Designing a helical binder against a DUF3303 domain

The surface covered here is a long helix of the target, running from Glu18 to Arg37, together with the neighbouring strand from Glu45 to Leu48 and the loops around Pro13 and Glu51. It mixes greasy patches (Leu22, Phe25, Val29, Leu48) with many charged residues. The target is a DUF3303 domain-containing protein from Actinomycetota, and the binder is a 91-residue minibinder that lays its second and third helices across this surface. All structures and outcomes described below are computed predictions; none has been measured in a laboratory.

Target sequence: MADSVLLFGWGVPIPGRETKALQVFGEAVEYFARLERDGRIEGMEPMLLEEHGGDLGGFFLIRGDHDGLAGLRGDDEFQRMVARAGLVVSNVGVVAGMTGERLQRLMAMWQEQVAELAEPAAMTAHA

Starting binder sequence: MDKDYLIEEFGLTPDEAELLLEFYENAEYLFLVLRRNGKSKDSIERVFDSFFAFMYRMIRRQFDRRRYRRLSRVLREFRRFFDRLIERRAR

Predicted structure:
């Protein structure tokens, strides 16, 4: 079950490279389809955001387990795909995220830390 | 699909036809890749939604309103063609 994601984001096509950006998009879709078939990721969803004046224009949301996605980031083919994207679109970036049970465990851990920091540090608590 | 067909059928200029042929060929490649990898109908449709939205954004940025209208009509015809393929070949 996927407990992690990679957000492979970009801004806009570099002016003059728009059709190359379409080509690279297709290459990336093919690459991630192979990874899914091979069980290295659980899926990939492309998103194109509405224009909003910010740096993020679209992204691939890549679902998988933590260790699998961490390994993917170090893979030569993945790094080549990131490099190719950077030649045709602006602001390429890859960032990891948590979902599912990993997110729930993180939230539980955070709640525990909030409780510990709220505890009185009074000497009577240890007496 | 070729350049002369696009010029004659849709009244495109040669430059417009060249661009739209590139769009069509990339969409065809994408469809074949997704089909070959066993992607579901819904999965292919979602990818195509993003792919065509990207193409619409490209022509909107590059062309004036009149040319955009003409090119976007062609893109809608392309999408309808691929929707029929997706419906027939995808699971």

Each trial changes one or two binder residues in the running best, which is replaced only when a variant is predicted to bind better.

1. Is the Arg57 to Tyr variant an improvement over the running best for binding the target? Result: No, it's a predicted step backward, and the starting design stays. Arg57 sits on the binder's helix 3, where it lies against target Leu48 and its side chain hydrogen-bonds to the backbone of target Leu49. With Tyr, the model no longer settles on a trustworthy placement, so the new contacts can't be read. Tyr lacks arginine's positive charge, which may matter beside the target's Glu50 and Glu51.

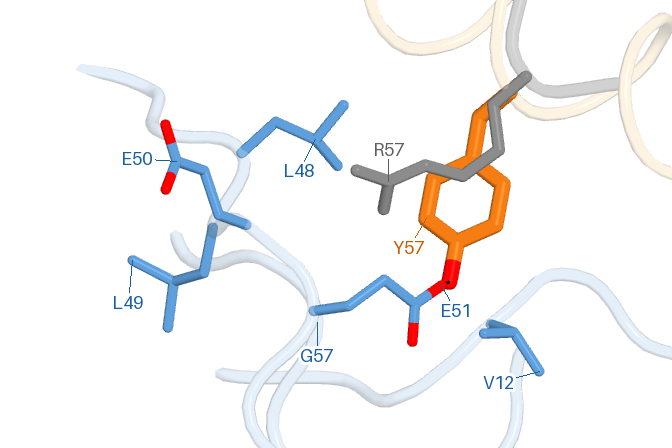
Close-up of Arg57 to Tyr, old side chain gray, new one orange, and target residues including Leu48, Leu49 and Glu51 in blue. Throughout, dashed lines are the polar contacts of just the one model drawn; the description keeps to bonds found in a majority of the models.

2. Identify the impact of Val33 to Leu on the binding strength of this binder. Result: Predicted binding strength decreases, and by a large margin; the running best is unchanged. Val33 is on helix 2 and rests against target Glu30. The Leu variant gives no reliable pose, so there is no new contact to compare. Leu is only slightly larger than Val and just as greasy, so the extra bulk is the likeliest culprit, though the contacts can't confirm it.

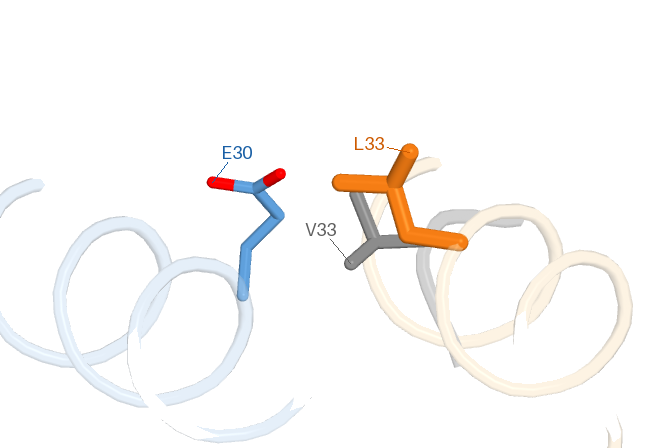
Close-up of Val33 to Leu, with target Glu30.

3. Is binding better after Phe54 to Met, or not? Result: Better, yes, and by a large predicted margin. Met54 joins the running best. On helix 3, Phe54 touches target Pro13, Ala21 and Leu22. Met keeps Leu22, gives up the other two, and reaches target Phe25 and Leu48 instead. A slimmer, more flexible greasy side chain probably suits this patch better than a rigid ring. Nearby on helix 2, Asn26 also gains a hydrogen bond to the backbone of target Gln23.

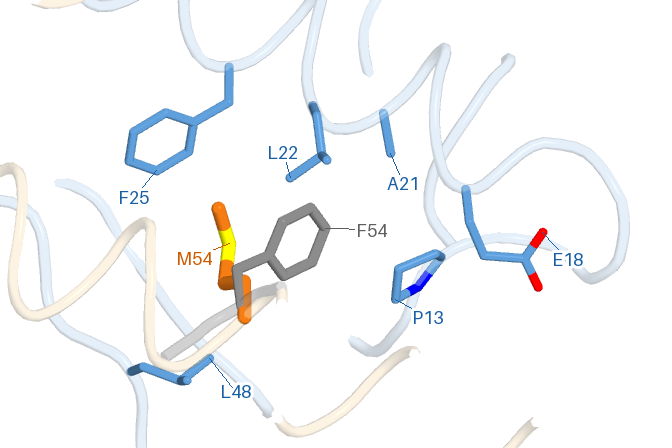
Close-up of Phe54 to Met, with target residues including Leu22, Phe25 and Leu48.

4. Is the variant with Tyr29 to Phe and Met58 to Ile an improvement over the running best for binding the target? Result: Yes, a predicted improvement, and both mutations are carried forward. On helix 2, Phe29 keeps the old contact with target Gly26 but loses tyrosine's hydrogen bond to target Glu30. On helix 3, Ile58 holds on to target Glu18 and Leu22 while letting go of Pro13. Binder Val33 now also meets target Val29. Both changes remove some contact, so the gain is not obvious from the contacts, and the trial can't say which mutation earns it.

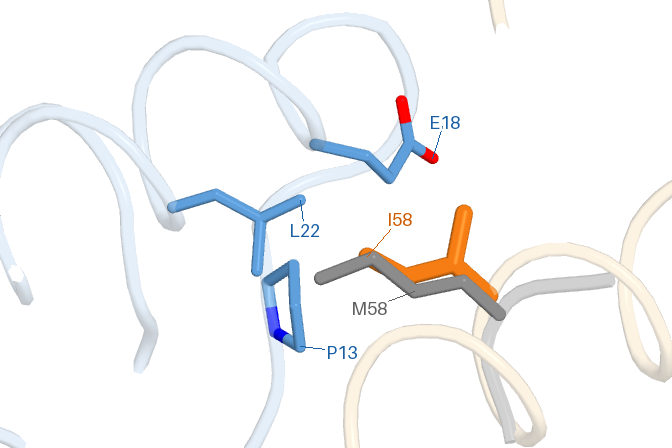
Close-up of Met58 to Ile, with target Pro13, Glu18 and Leu22.

5. Identify the impact of Asn26 to Asp on the binding strength of this binder. Result: Predicted binding strength falls sharply, so Asn26 stays. This helix 2 residue nestles against target Leu22 and Gln23, and its side chain hydrogen-bonds to the backbone of Gln23. Asp loses that bond and keeps only a glancing touch on both residues. Binder Glu22 and Phe23 also lose their contact with target Thr19. Asp is almost the same size as Asn, so its negative charge is the probable cause.

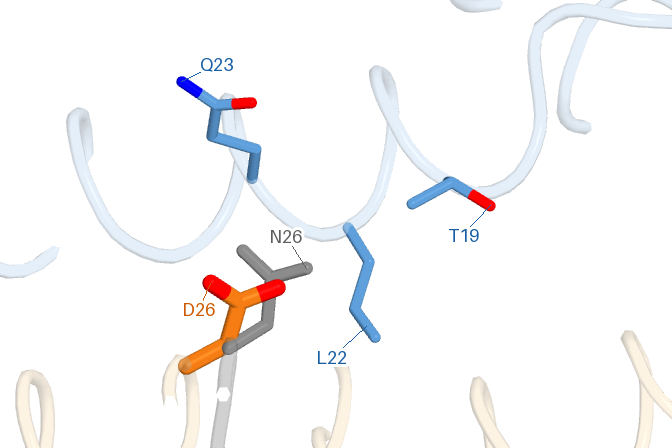
Close-up of Asn26 to Asp, with target Thr19, Leu22 and Gln23.

6. Is binding better after Ser50 to Val, or not? Result: Better, yes, by prediction, and Val50 enters the running best. Ser50, on helix 3, only grazes target Pro46, Met47 and Leu48. Val makes firmer contact with Pro46 and Met47 and adds Phe25. A greasy side chain plausibly fits this greasy spot better than a small polar one. The gain comes even though Asn26 no longer shows its hydrogen bond to the backbone of target Gln23.

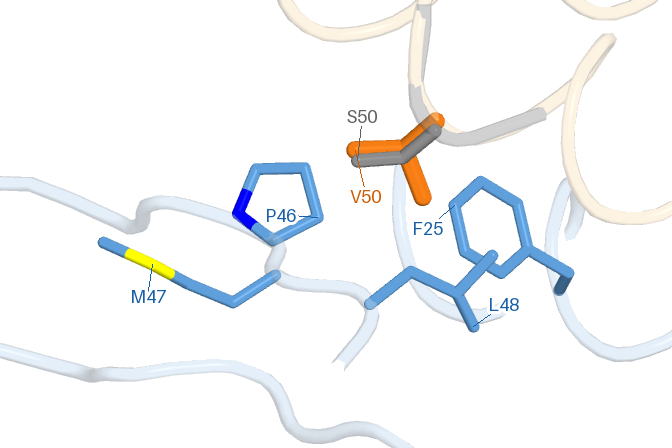
Close-up of Ser50 to Val, with target Phe25, Pro46, Met47 and Leu48.

7. Is the variant with Lys39 to Arg and Val47 to Thr an improvement over the running best for binding the target? Result: No, it's predicted to be on par, and neither mutation is kept. Residue 39 lies in the loop between helices 2 and 3, and Arg preserves lysine's salt bridge with target Glu36, as expected when one positive charge replaces another. On helix 3, Thr47 keeps target Pro46 and adds Phe25. That extra contact brings no visible benefit.

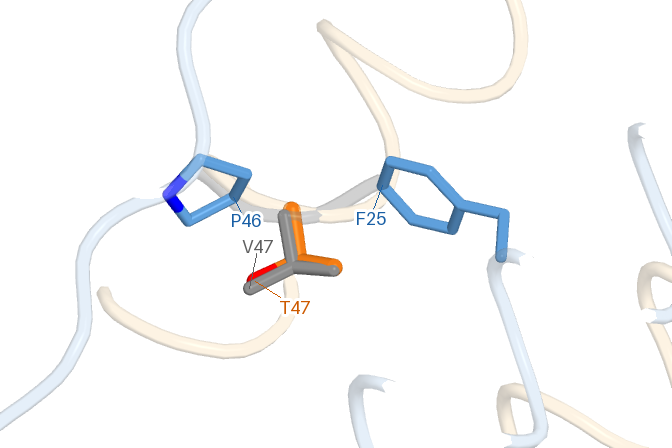
Close-up of Val47 to Thr, with target Phe25 and Pro46.

8. Identify the impact of Val50 to Leu on the binding strength of this binder. Result: Predicted binding strength is unaffected, and Val50 stays. Leu holds the same three target residues, Phe25, Pro46 and Met47, and stretches to Leu48 as well. Both side chains are greasy, which seems to be what this helix 3 position needs; the additional reach adds nothing the prediction can detect.

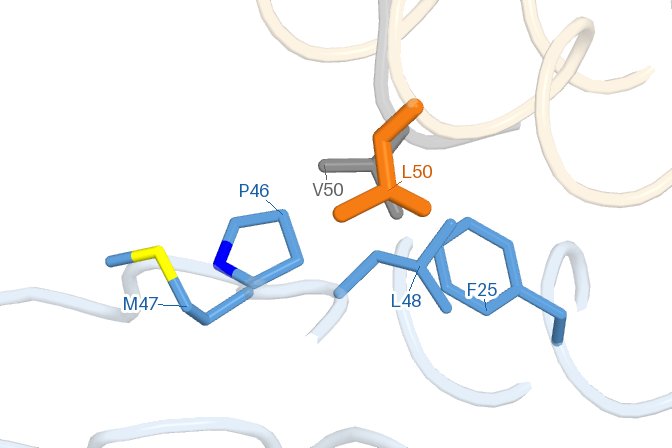
Close-up of Val50 to Leu, with target Phe25, Pro46, Met47 and Leu48.

9. Is binding better after Leu30 to Val together with Arg57 to Gln, or not? Result: Not. It's predicted to be worse, and the running best stands. On helix 2, the shorter Val30 has only a faint touch on target Val29, where Leu30 sits snugly. On helix 3, Gln57 loses arginine's contact with target Glu51 and its hydrogen bond to the backbone of Leu49, and merely grazes Leu48. Gln is polar but uncharged, so lost charge may again play a part. The two mutations can't be separated here.

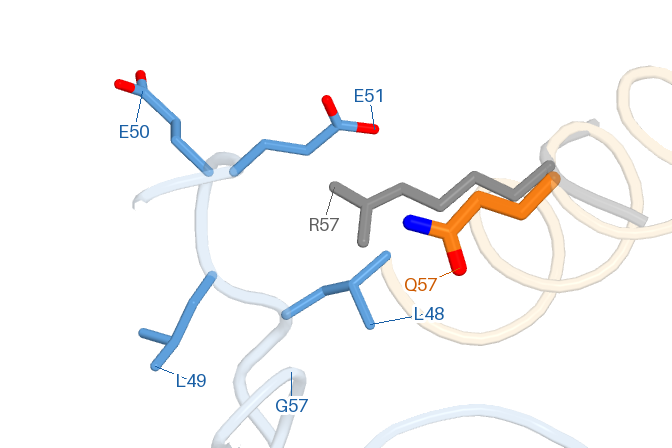
Close-up of Arg57 to Gln, with target residues including Leu48, Leu49 and Glu51.

10. Is the variant with Leu19 to Met and Phe51 to Glu an improvement over the running best for binding the target? Result: No, it's a predicted step backward, and both originals remain. Residue 19, on helix 2, has only a marginal touch on target Thr19 with either side chain. Phe51, on helix 3, fits against target Leu22 and Phe25, and Glu reduces that to a light brush. Putting a charge in a greasy patch is a likely reason for the drop, though the pairing leaves some doubt.

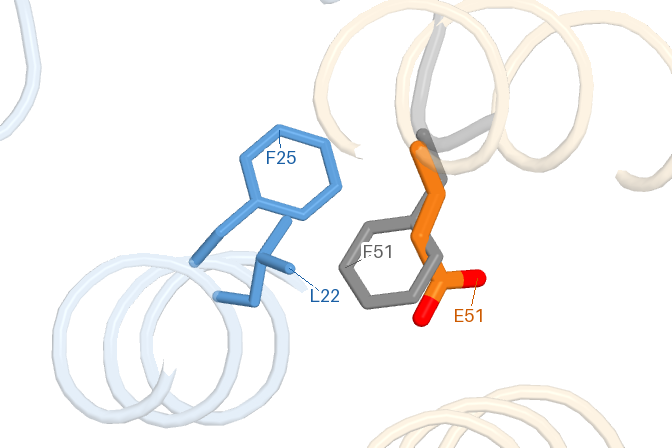
Close-up of Phe51 to Glu, with target Leu22 and Phe25.

11. Identify the impact of Val47 to Tyr on the binding strength of this binder. Result: Predicted binding strength is unchanged, so Val47 stays. On helix 3, Val47 touches only target Pro46. Tyr keeps that, adds target Val29 and Met44, and hydrogen-bonds to the backbone of Met44. On paper this is a much richer set of contacts, yet the prediction doesn't reward it, and the contacts don't explain why.

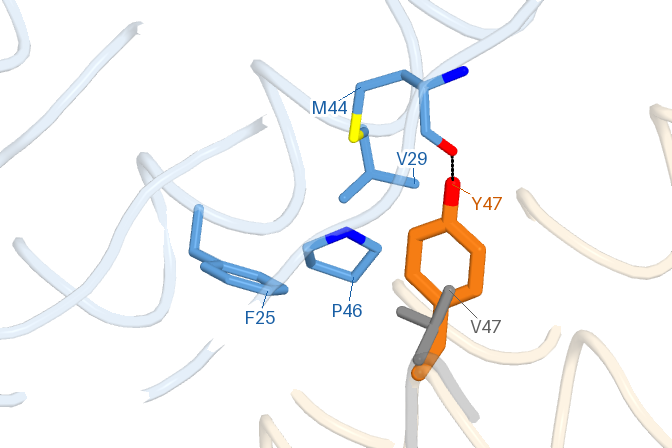
Close-up of Val47 to Tyr, with target Phe25, Val29, Met44 and Pro46.

12. Is binding better after Arg61 to Lys, or not? Result: Not better; the prediction is level, and Arg61 is retained. Toward the end of helix 3, Arg61 has only slight contact with target Val12 and Pro13. Lys is equally marginal, touching Val12 and Glu51. The positive charge is preserved and little contact is at stake, which fits the flat outcome.

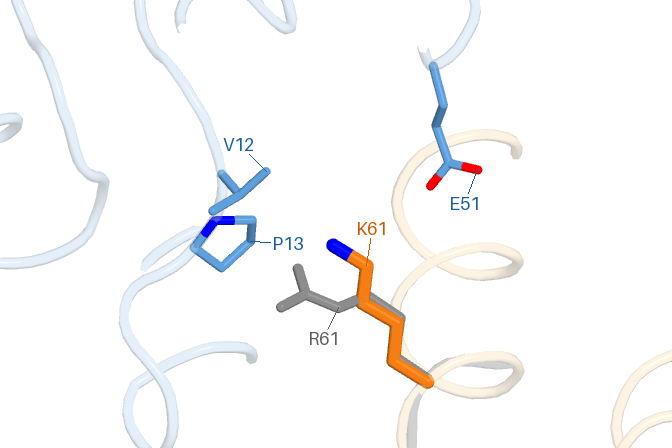
Close-up of Arg61 to Lys, with target Val12, Pro13 and Glu51.

13. Is the variant with Phe51 to His and Arg57 to Met an improvement over the running best for binding the target? Result: No, it's predicted to be worse, and neither mutation is adopted. Both are on helix 3. His51 still meets target Leu22 and Phe25, but it is smaller and more polar than Phe. Met57 keeps target Leu48 while losing Glu51 and the hydrogen bond to the backbone of Leu49. Either change could be responsible, and this trial can't divide the blame.

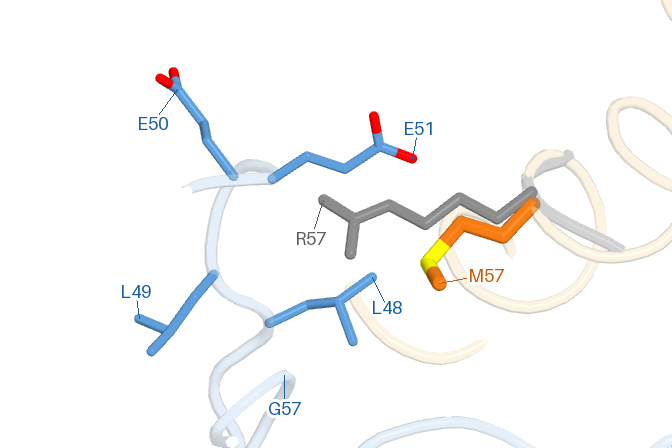
Close-up of Arg57 to Met, with target residues including Leu48, Leu49 and Glu51.

14. Identify the impact of Leu34 to Met on the binding strength of this binder. Result: Predicted binding strength is unaffected, and Leu34 stays. On helix 2, either side chain rests against target Val29. Leu and Met are both greasy and similar in size, so an even result is unsurprising. Around it, binder Val47 picks up target Phe25 while Val33 lets go of target Val29.

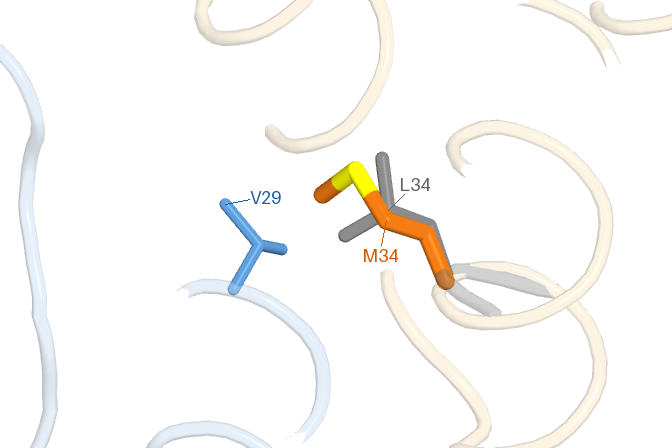
Close-up of Leu34 to Met, with target Val29.

15. Is binding better after Phe51 to Leu, or not? Result: Not. It's predicted to be worse, and Phe51 is kept. This trial changes position 51 alone. Leu keeps target Phe25 but loses Leu22, and on helix 2 the contacts of binder Glu22 and Phe23 with target Thr19 weaken too. Leu is greasy but smaller and not aromatic, so the bulk of the ring probably counts here, not just its greasiness.

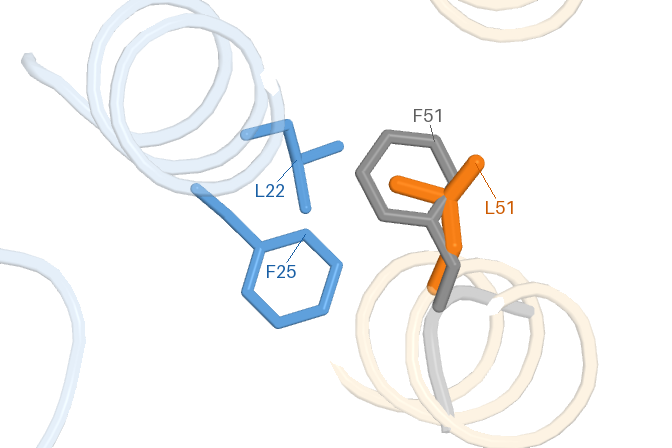
Close-up of Phe51 to Leu, with target Leu22 and Phe25.

16. Is the Glu22 to Arg variant an improvement over the running best for binding the target? Result: No, it's predicted to be on par, so Glu22 remains. At this helix 2 position, Glu touches target Thr19 and hydrogen-bonds to it. Arg keeps the touch and loses the bond. Even a reversal of charge leaves the prediction level, so this hydrogen bond seems to contribute little.

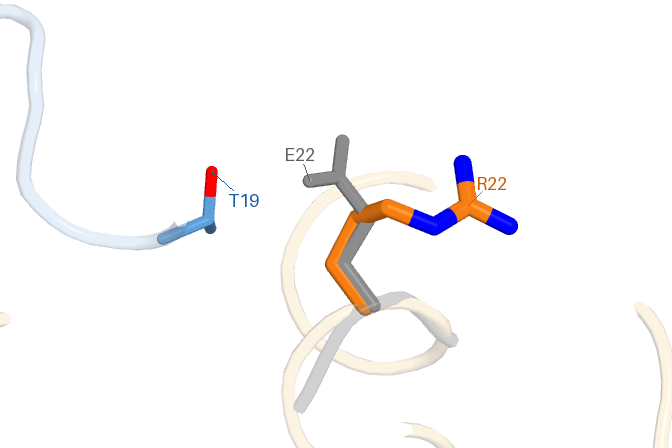
Close-up of Glu22 to Arg, with target Thr19.

17. Identify the impact of Ala53 to Leu on the binding strength of this binder. Result: Predicted binding strength holds steady, and Ala53 stays. On helix 3, Ala53 just reaches target Leu48, and the larger Leu makes proper contact with it. More greasy surface is buried, but with no predicted gain; the contacts don't show why.

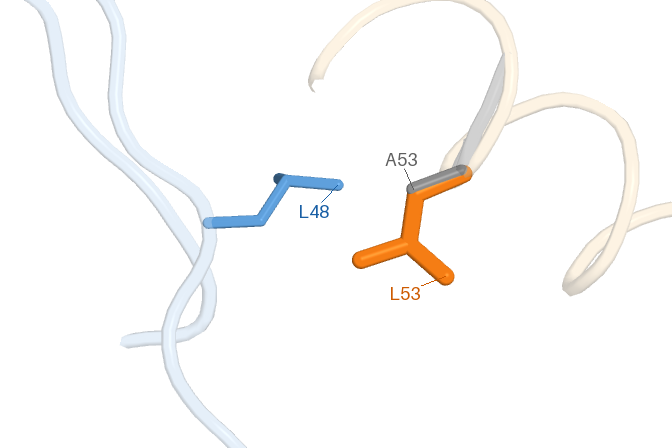
Close-up of Ala53 to Leu, with target Leu48.

18. Is binding better after Leu30 to Ile together with Val33 to Thr, or not? Result: Not better; predicted to be unchanged, and neither mutation is carried forward. On helix 2, Ile30 trades target Val29 for Phe25 and Gly26, while Thr33 keeps target Glu30 and drops Val29. Thr is close to Val in size, which may be why it is tolerated. As a pair, the swaps balance out; their separate effects stay unknown.

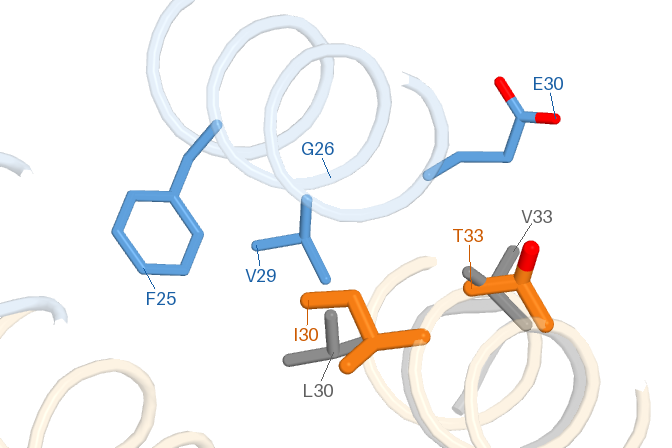
Close-up of Leu30 to Ile and Val33 to Thr, with target Phe25, Gly26, Val29 and Glu30.

The overall best is therefore the design from trial 6. It carries four mutations relative to the start, Tyr29 to Phe, Ser50 to Val, Phe54 to Met and Met58 to Ile, and is predicted to bind far better than the starting design.

Final binder sequence: MDKDYLIEEFGLTPDEAELLLEFYENAEFLFLVLRRNGKSKDSIERVFDVFFAMMYRIIRRQFDRRRYRRLSRVLREFRRFFDRLIERRAR

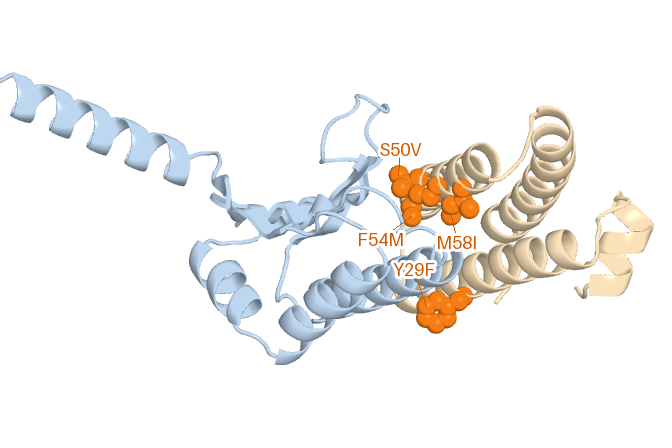
The whole final complex, target pale blue and binder pale orange, with the side chains that differ from the start as orange spheres.

What this target wants from a binder

The predictions favor a greasy core on helix 3, facing target Leu22, Phe25, Pro46 and Leu48. Position 54 wants a flexible Met rather than Phe, the clearest single gain. Position 50 wants a greasy side chain, with Val and Leu equally good and Ser weaker. Position 51 wants Phe: Leu alone is worse, and Glu and His both appear in losing pairs.

Around that core, polar groups need to be the right ones. Asn26 should stay neutral, since Asp is strongly disfavored. Arg57 looks worth keeping beside target Leu49 and Glu51: Tyr alone is worse, and Gln and Met each fall in pairs, so their share is less certain. A positive charge at position 39 suits target Glu36. The predicted salt bridges from Arg46 to target Glu45 and from Arg60 to target Glu51 look sensible but were never tested.

On helix 2, avoid Leu at position 33; Thr is tolerated there, at least alongside Ile30. Phe29 and Ile58 help as a pair, with the credit unresolved. Positions 22, 34, 47, 53 and 61 accept the swaps tried without predicted gain or loss. They also carry a wider lesson: an added contact is not, by itself, a predicted improvement.